# Designing a minibinder for a putative phosphoglycerate mutase

The target was a putative phosphoglycerate mutase from Azospirillum lipoferum, or possibly one domain of it. The site combined a helical surface, where hydrophobic and charged side chains sat together, with neighboring loops rich in polar groups.

Target sequence: MTRIFMIRHGKSAAGFDEALDADLSELGHRQAAIAAAAVARRLPPMPIIASPFQRARSTAEPLARAWRQPMAISPEITEIPTPPHLGEENLAARRPWLTAIMASRYGNLGDDIEIWRQSLIDFVANTKQDSILFTHYLTINAIVGAAQNDDRVALCDPGYCTVTELEVCSGQISVIGIGLDYDLLPAVLPDV

Starting minibinder, 90 residues long: SSLSSLSDEELAEMADNIAEQILAKPADERDELLDFGVELFGQLIEARRARRAAGAPPSKLDEREERLSMFLADHLTPEQRRALDRLDID

At the start, the binder met the target with its second, third and fourth helices and its C-terminal tail. No affinity measurements back this account, and its structures and outcomes are all predictions. Each variant was made from the best design so far, the incumbent, and compared with it. Mutations always refer to the binder.

1. The first variant changed Glu65 to Leu in helix 3 and Arg81 to Met in helix 4. Glu65 had only grazed target Lys11, while Arg81 had formed a salt bridge with target Asp181. The variant ranked far lower, and no reliable complex emerged. Losing the bridge may have mattered, as may trading two charged side chains for greasy ones.

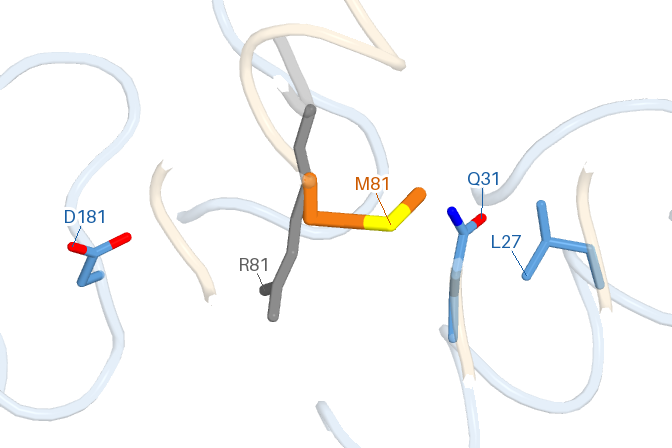
Arg81 to Met, with the old side chain in gray, the new one in orange, and target Leu27, Gln31 and Asp181 in blue. These views use one predicted model apiece and draw its polar contacts as dashes; the text follows the consensus of the predictions, so the two can differ.

2. Helix 2 received Arg48 to His and Arg49 to Ala. Arg48 had made a salt bridge with target Glu18, and Arg49 had sat near the like-charged target Arg95. Together they were predicted to diminish binding sharply, leaving the binder's placement uncertain. Any relief from repulsion was perhaps outweighed by removing Glu18's partner.

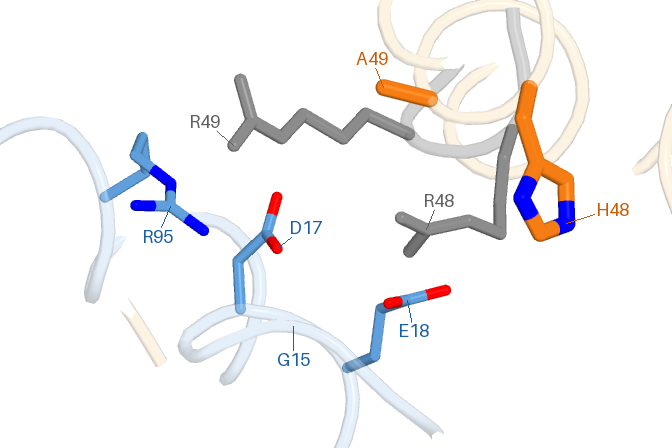
Arg48 to His and Arg49 to Ala, with target Asp17, Glu18 and Arg95.

3. Glu66 to Lys and Met70 to Asp both fell in helix 3. Glu66 had hydrogen-bonded to the backbone of target Glu26 and Leu27, and Met70 had rested against both residues and target Arg30. This variant ranked far below the incumbent, with no dependable binding mode. Lysine cannot accept hydrogen bonds as glutamate does, and aspartate is a poor neighbor for leucine, so either could have been responsible.

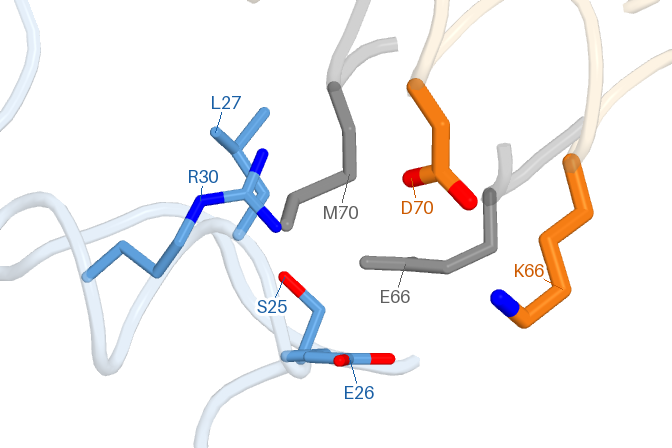
Glu66 to Lys and Met70 to Asp, beside target Glu26, Leu27 and Arg30.

4. Leu6 to Ala and Leu76 to Ala trimmed two loop residues that had no lasting contact with the target. The variant ranked higher and became the incumbent. Neither alanine engaged the target, but binder Asp90 gained a salt bridge with target Arg8, while binder Glu66 stopped leaning on target Glu26. Any benefit was presumably indirect.

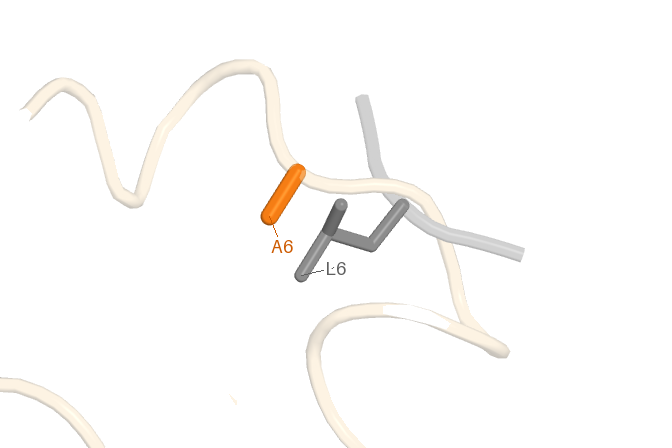
Leu6 to Ala, with no target residue near enough to draw.

5. Ala24 to Asp, away from the interface in helix 1, came with Ile89 to Leu and Asp90 to Gln in the tail. Ile89 had nestled against target Leu98, Met102 and Tyr137, and Asp90 had bonded to target Arg8, Ser12, Arg55 and Tyr160. The ranking was essentially unchanged, so the incumbent stayed. Leu89 kept only Tyr137, and Gln90 merely brushed target Arg95. The contacts did not explain why these losses cost so little.

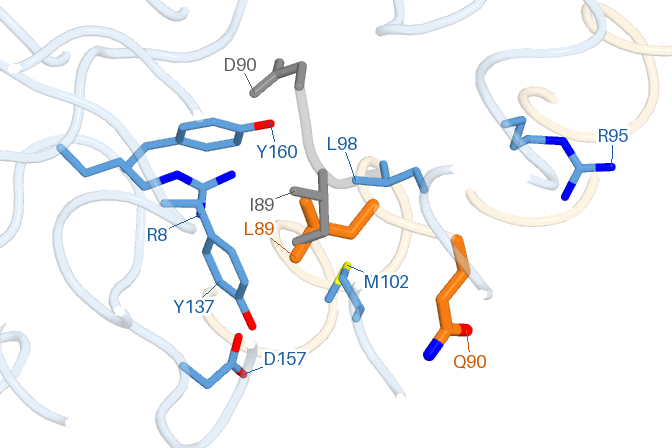
Ile89 to Leu and Asp90 to Gln, among target Arg8, Arg95, Met102 and Tyr137.

6. Ile89 to Val shortened the side chain touching target Leu98, Met102 and Tyr137, while Asp90 to Glu lengthened the acid paired with target Arg8. The combination was predicted to diminish binding. Val89 kept the same partners, and Glu90 kept the bridge but lost the hydrogen bonds to target Ser12. A looser fit at either position was a plausible cause.

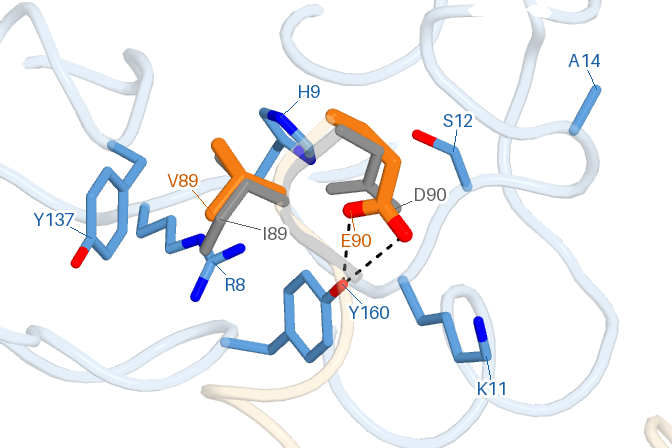
Asp90 to Glu and Ile89 to Val, with target Arg8, Ser12, Tyr137 and Tyr160.

7. Arg49 to Thr was paired with Asp90 to Glu. Arg49 had lain against target Arg95 despite their shared charge, and Asp90 had held its polar network around target Arg8 and Ser12. The variant ranked much lower and could not be placed with confidence. Glu90 had been compatible with a defined complex in variant 6, which cast suspicion on Thr49 without isolating it.

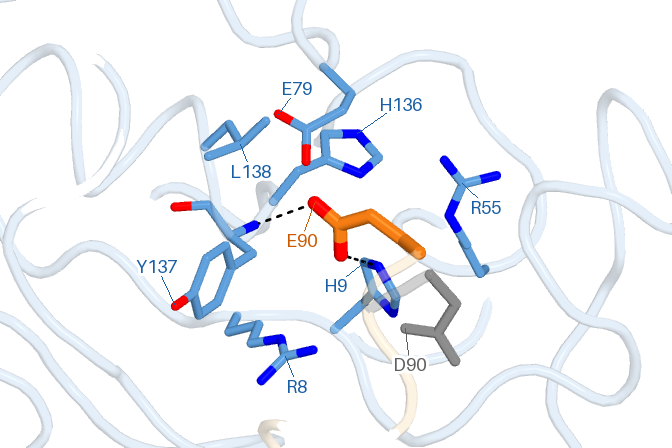
Asp90 to Glu, near target Arg8, His9, Arg55 and Glu79.

8. Arg48 to Gln, Arg52 to Tyr and Ala53 to Ser altered helix 2. Both arginines had formed salt bridges with target Glu18, whereas Ala53 had no regular partner. Predicted binding diminished greatly, and no convincing arrangement remained. Neutral side chains probably could not replace the positive charges around that glutamate.

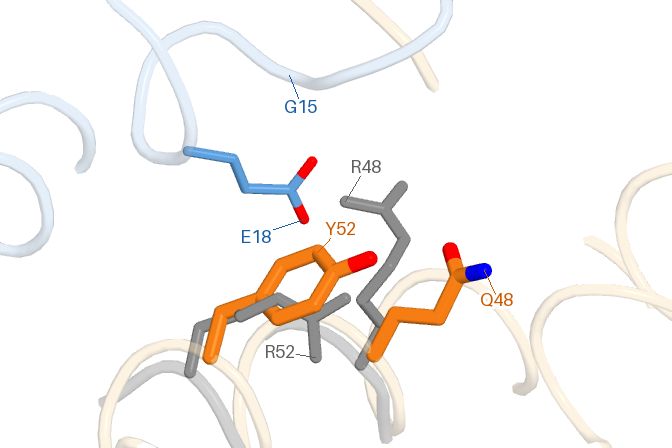
Arg52 to Tyr and Arg48 to Gln, with target Gly15 and Glu18.

9. Ser2 to Ala, at the N-terminus and clear of the target, accompanied Ile89 to Val, at the hydrophobic patch of target Leu98, Met102 and Tyr137. This pair ranked lower. Val89 still touched the patch, but its backbone no longer hydrogen-bonded to target Arg95. Valine was the likelier cause, perhaps because a side chain one carbon smaller seated the tail less well.

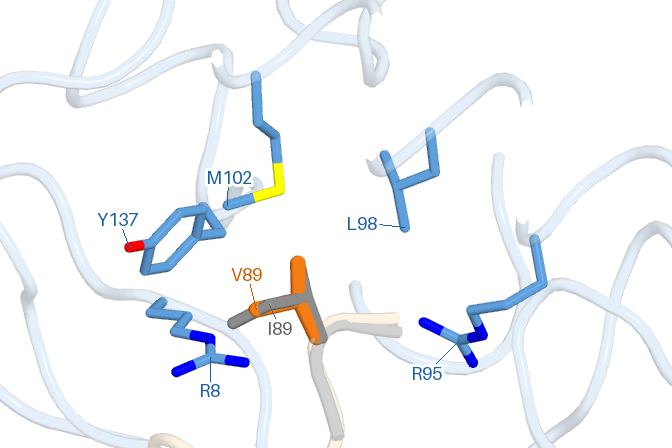
Ile89 to Val, among target Arg95, Leu98, Met102 and Tyr137.

10. This variant combined Arg49 to Glu, Asp88 to Tyr and Ile89 to Tyr. Arg49 had touched target Arg95, Asp88 had made a salt bridge with it, and Ile89 had occupied the hydrophobic patch. It ranked far lower, without a trustworthy complex. Two aromatic rings may have crowded the tail, and offering Arg95 an opposite charge at binder position 49 did not rescue the combination.

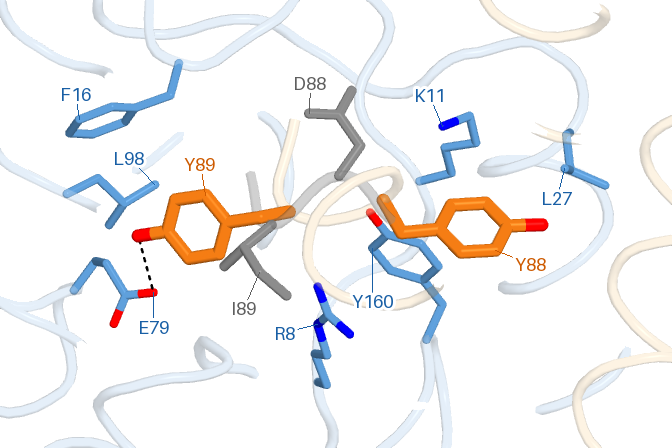
Ile89 to Tyr and Asp88 to Tyr, with target Lys11, Phe16, Leu98 and Tyr160.

11. Leu68 to Phe in helix 3 came with Asp90 to Glu. Leu68 had no persistent target contact, and Asp90 had engaged target Arg8, Ser12, Arg55 and Tyr160. The pair was predicted to boost binding, and both were carried forward. Glu90 now hydrogen-bonded to target His9 and formed a salt bridge with target Arg55, although it approached the target's acidic Glu79. Binder Glu66 gained bonds to target Lys11 and Ser25, while binder Arg81 lost its bridge. Since Glu90 had also appeared in two losing variants, its value probably depended on context, possibly including Phe68's effect on the binder's own packing.

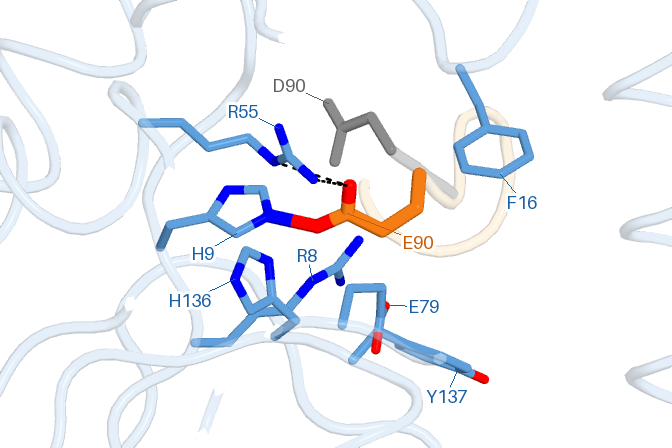
Asp90 to Glu, surrounded by target His9, Phe16, Arg55 and Glu79.

12. Phe41 to Leu and Arg48 to Glu in helix 2 joined Ile89 to Met. On the target, Phe41 had skimmed Lys11, Arg48 had paired with Glu18, and Ile89 had touched Met102 and Tyr137. The result ranked much lower. Met89 kept those hydrophobic partners, but Leu41 and Glu48 made no stable contact, and binder Arg52 stopped resting on Glu18. Charge reversal beside that acid was the most obvious suspect.

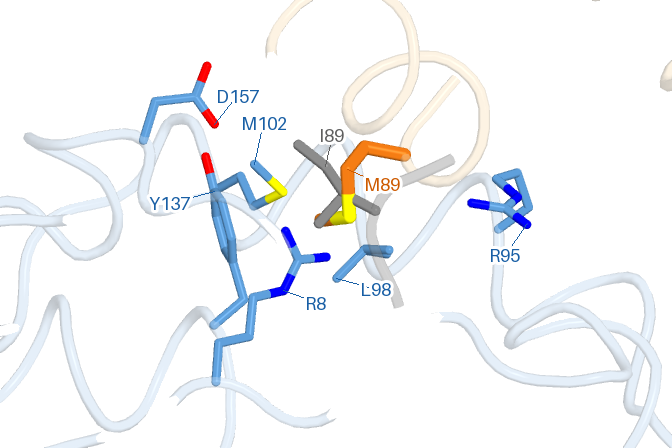
Ile89 to Met, beside target Leu98, Met102 and Tyr137.

13. Glu66 to Met and Ala73 to Lys in helix 3 were combined with Glu90 to Asp. Glu66 had bonded to target Lys11, Ser25 and nearby backbone, Ala73 had touched target Leu27, and Glu90 had held target His9 and Arg55. These mutations were predicted to diminish binding severely, and the binder found no clear position. Removing polar bonds while putting a charge beside leucine may have been too costly.

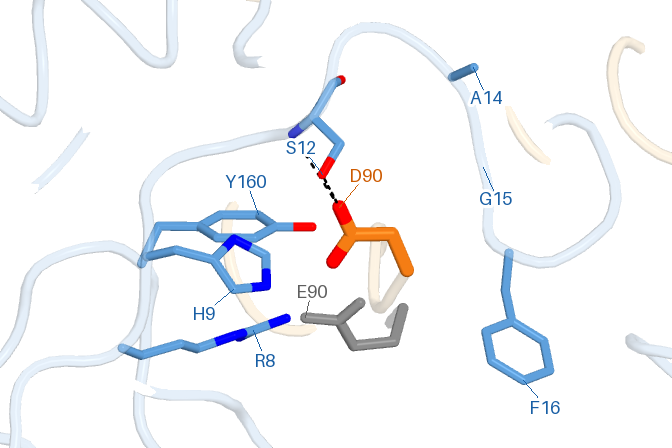
Glu90 to Asp, with target Arg8, His9, Ser12 and Phe16.

14. Glu66 to Gln, Ser69 to Ile and Ala73 to Trp ran along one face of helix 3. Glu66 had made the polar bonds just described, Ser69 had scarcely reached target Lys11 and Leu27, and Ala73 had contacted only Leu27. The variant ranked higher and took over as incumbent. Ile69 pressed against Lys11 and Leu27, and Trp73 spread across target Leu27, Gln31 and Ile34, while Gln66 made only glancing contacts. Binder Asp88 switched its salt bridge from target Arg95 to Lys11. Broader hydrophobic coverage probably outweighed the lost polar bonds, though no single mutation could be credited.

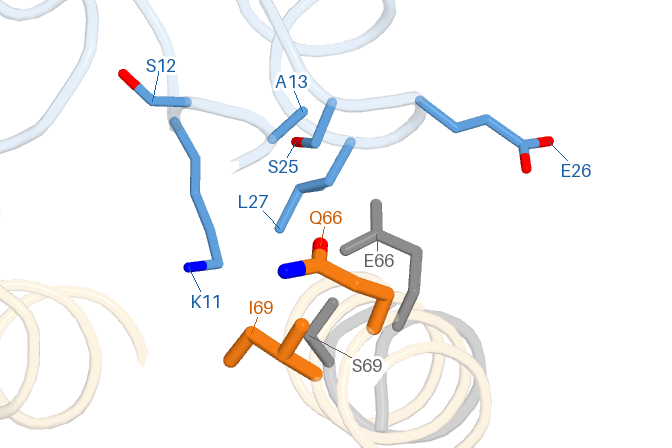
Glu66 to Gln and Ser69 to Ile, facing target Lys11, Ser25 and Leu27.

15. Gln66 to Glu, Met70 to Phe and Glu90 to Asp came together. Gln66 had hovered near target Ser25, Met70 had covered target Glu26, Leu27 and Arg30, and Glu90 had bonded to target His9, Phe16, Arg55 and Arg95. The variant ranked about level and was not kept. Glu66 hydrogen-bonded to Ser25, Phe70 covered the same surface as methionine, and Asp90 made a salt bridge with Arg95 close to the like-charged target Asp17. Binder Arg48 lost its bridge to target Glu18, so gains and losses may have canceled.

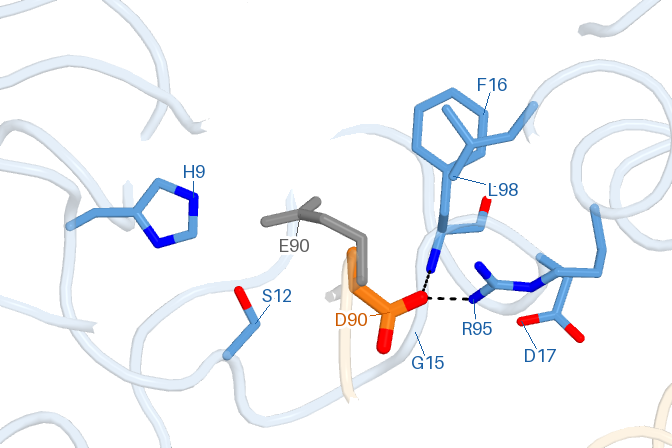
Glu90 to Asp, near target Gly15, Phe16, Asp17 and Arg95.

16. Arg86 to Tyr in helix 4 accompanied Ile89 to Val. Arg86 had rested on target Asp157, and Ile89 on target Met102 and Tyr137. The pair ranked far lower. Both replacements kept those neighbors, although position 89 lost a backbone hydrogen bond to target Arg8. Removing a positive charge near Asp157 may have compounded a penalty from valine, but the contacts hardly accounted for so large a drop.

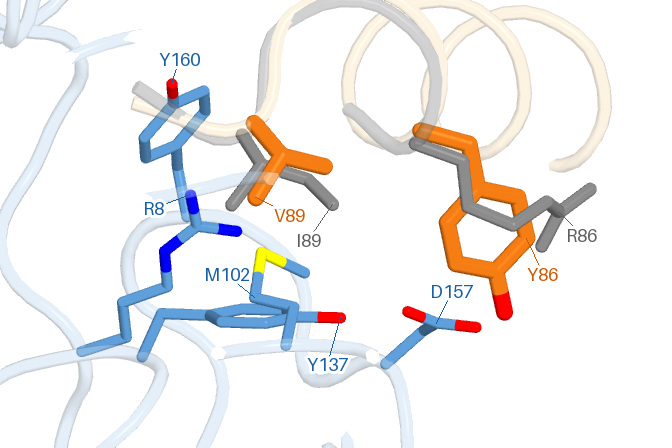
Ile89 to Val and Arg86 to Tyr, with target Arg8, Met102, Tyr137 and Asp157.

17. Met70 to Tyr, Asp85 to Leu and Glu90 to Trp spanned the interface. Met70 had covered the surface around target Leu27, Asp85 in helix 4 had hydrogen-bonded to the backbone of target Tyr160, and Glu90 had engaged target His9 and Arg55. Predicted binding diminished steeply, with no well-defined complex. Hydrophobic side chains probably suited the two acids' polar surroundings poorly.

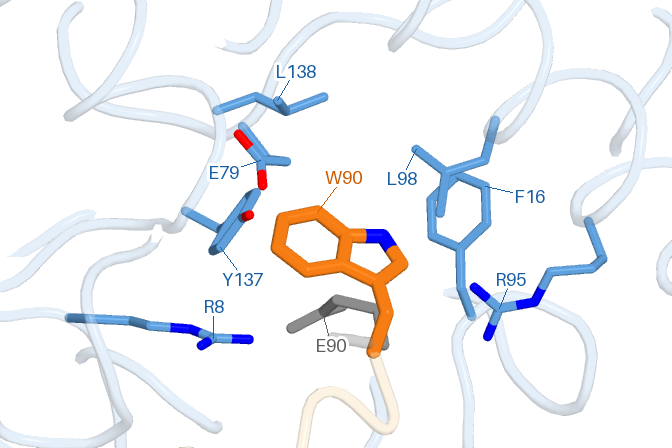
Glu90 to Trp, among target Arg8, Phe16, Arg95 and Tyr137.

18. Ala53 to Val was paired with Arg86 to Lys. Ala53 had just reached target Ala92, and Arg86 had lain against target Asp157. The variant ranked lower. Val53 had no consistent partner and Lys86 still touched Asp157, so the contacts gave no clear explanation. Arginine's broad, flat tip may have fitted better than either lysine or tyrosine.

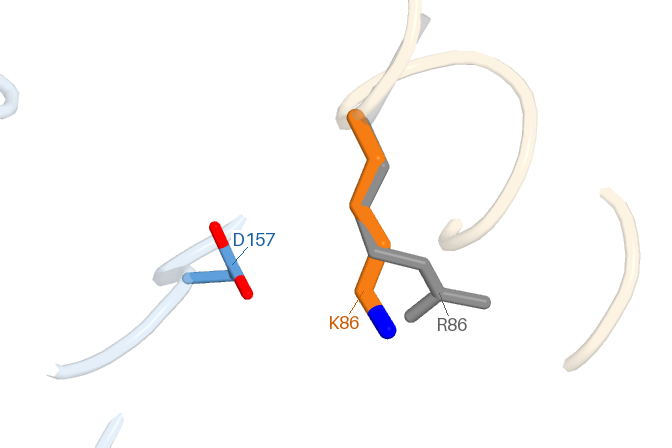
Arg86 to Lys, next to target Asp157.

The best design was variant 14, which ranked far higher than the start and had a confidently predicted interface. It carried Leu6 to Ala and Leu76 to Ala from variant 4, Leu68 to Phe and Asp90 to Glu from variant 11, and its own Glu66 to Gln, Ser69 to Ile and Ala73 to Trp.

Final sequence: SSLSSASDEELAEMADNIAEQILAKPADERDELLDFGVELFGQLIEARRARRAAGAPPSKLDEREQRFIMFLWDHATPEQRRALDRLDIE

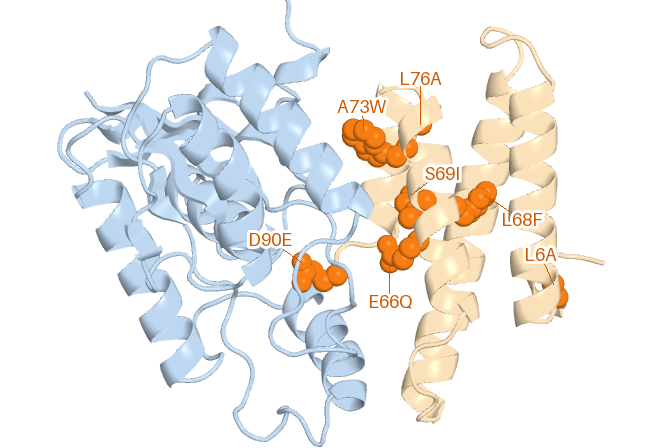
The whole final complex, with the target in pale blue, the binder in pale orange, and side chains that differ from the start as orange spheres.

Every variant carried several mutations, so the preferences at single positions remain inferences. The predictions favored a broad hydrophobic face on helix 3, with binder Ile69, Met70 and Trp73 around target Leu27, edged by a salt bridge from binder Asp74 to target Arg30. Phenylalanine appeared tolerable at position 70. On helix 2 they favored Arg48 and Arg52 facing target Glu18, along with keeping binder Arg49 despite its like-charged neighbor. On helix 4, the favored design kept Pro78 against target Leu184, Asp85 at the backbone of target Tyr160, and Arg86 beside target Asp157.

In the tail, the predictions favored isoleucine at position 89, against target Met102 and Tyr137, flanked by acids that could reach the target's basic residues. The choice between aspartate and glutamate at position 90 depended on the rest of the design. They argued against removing the binder arginines at 48, 49, 52 or 86, placing charges at 70 or 73, shrinking Ile89 to valine, and replacing the acids at 85, 88 or 90 with bulky hydrophobic side chains.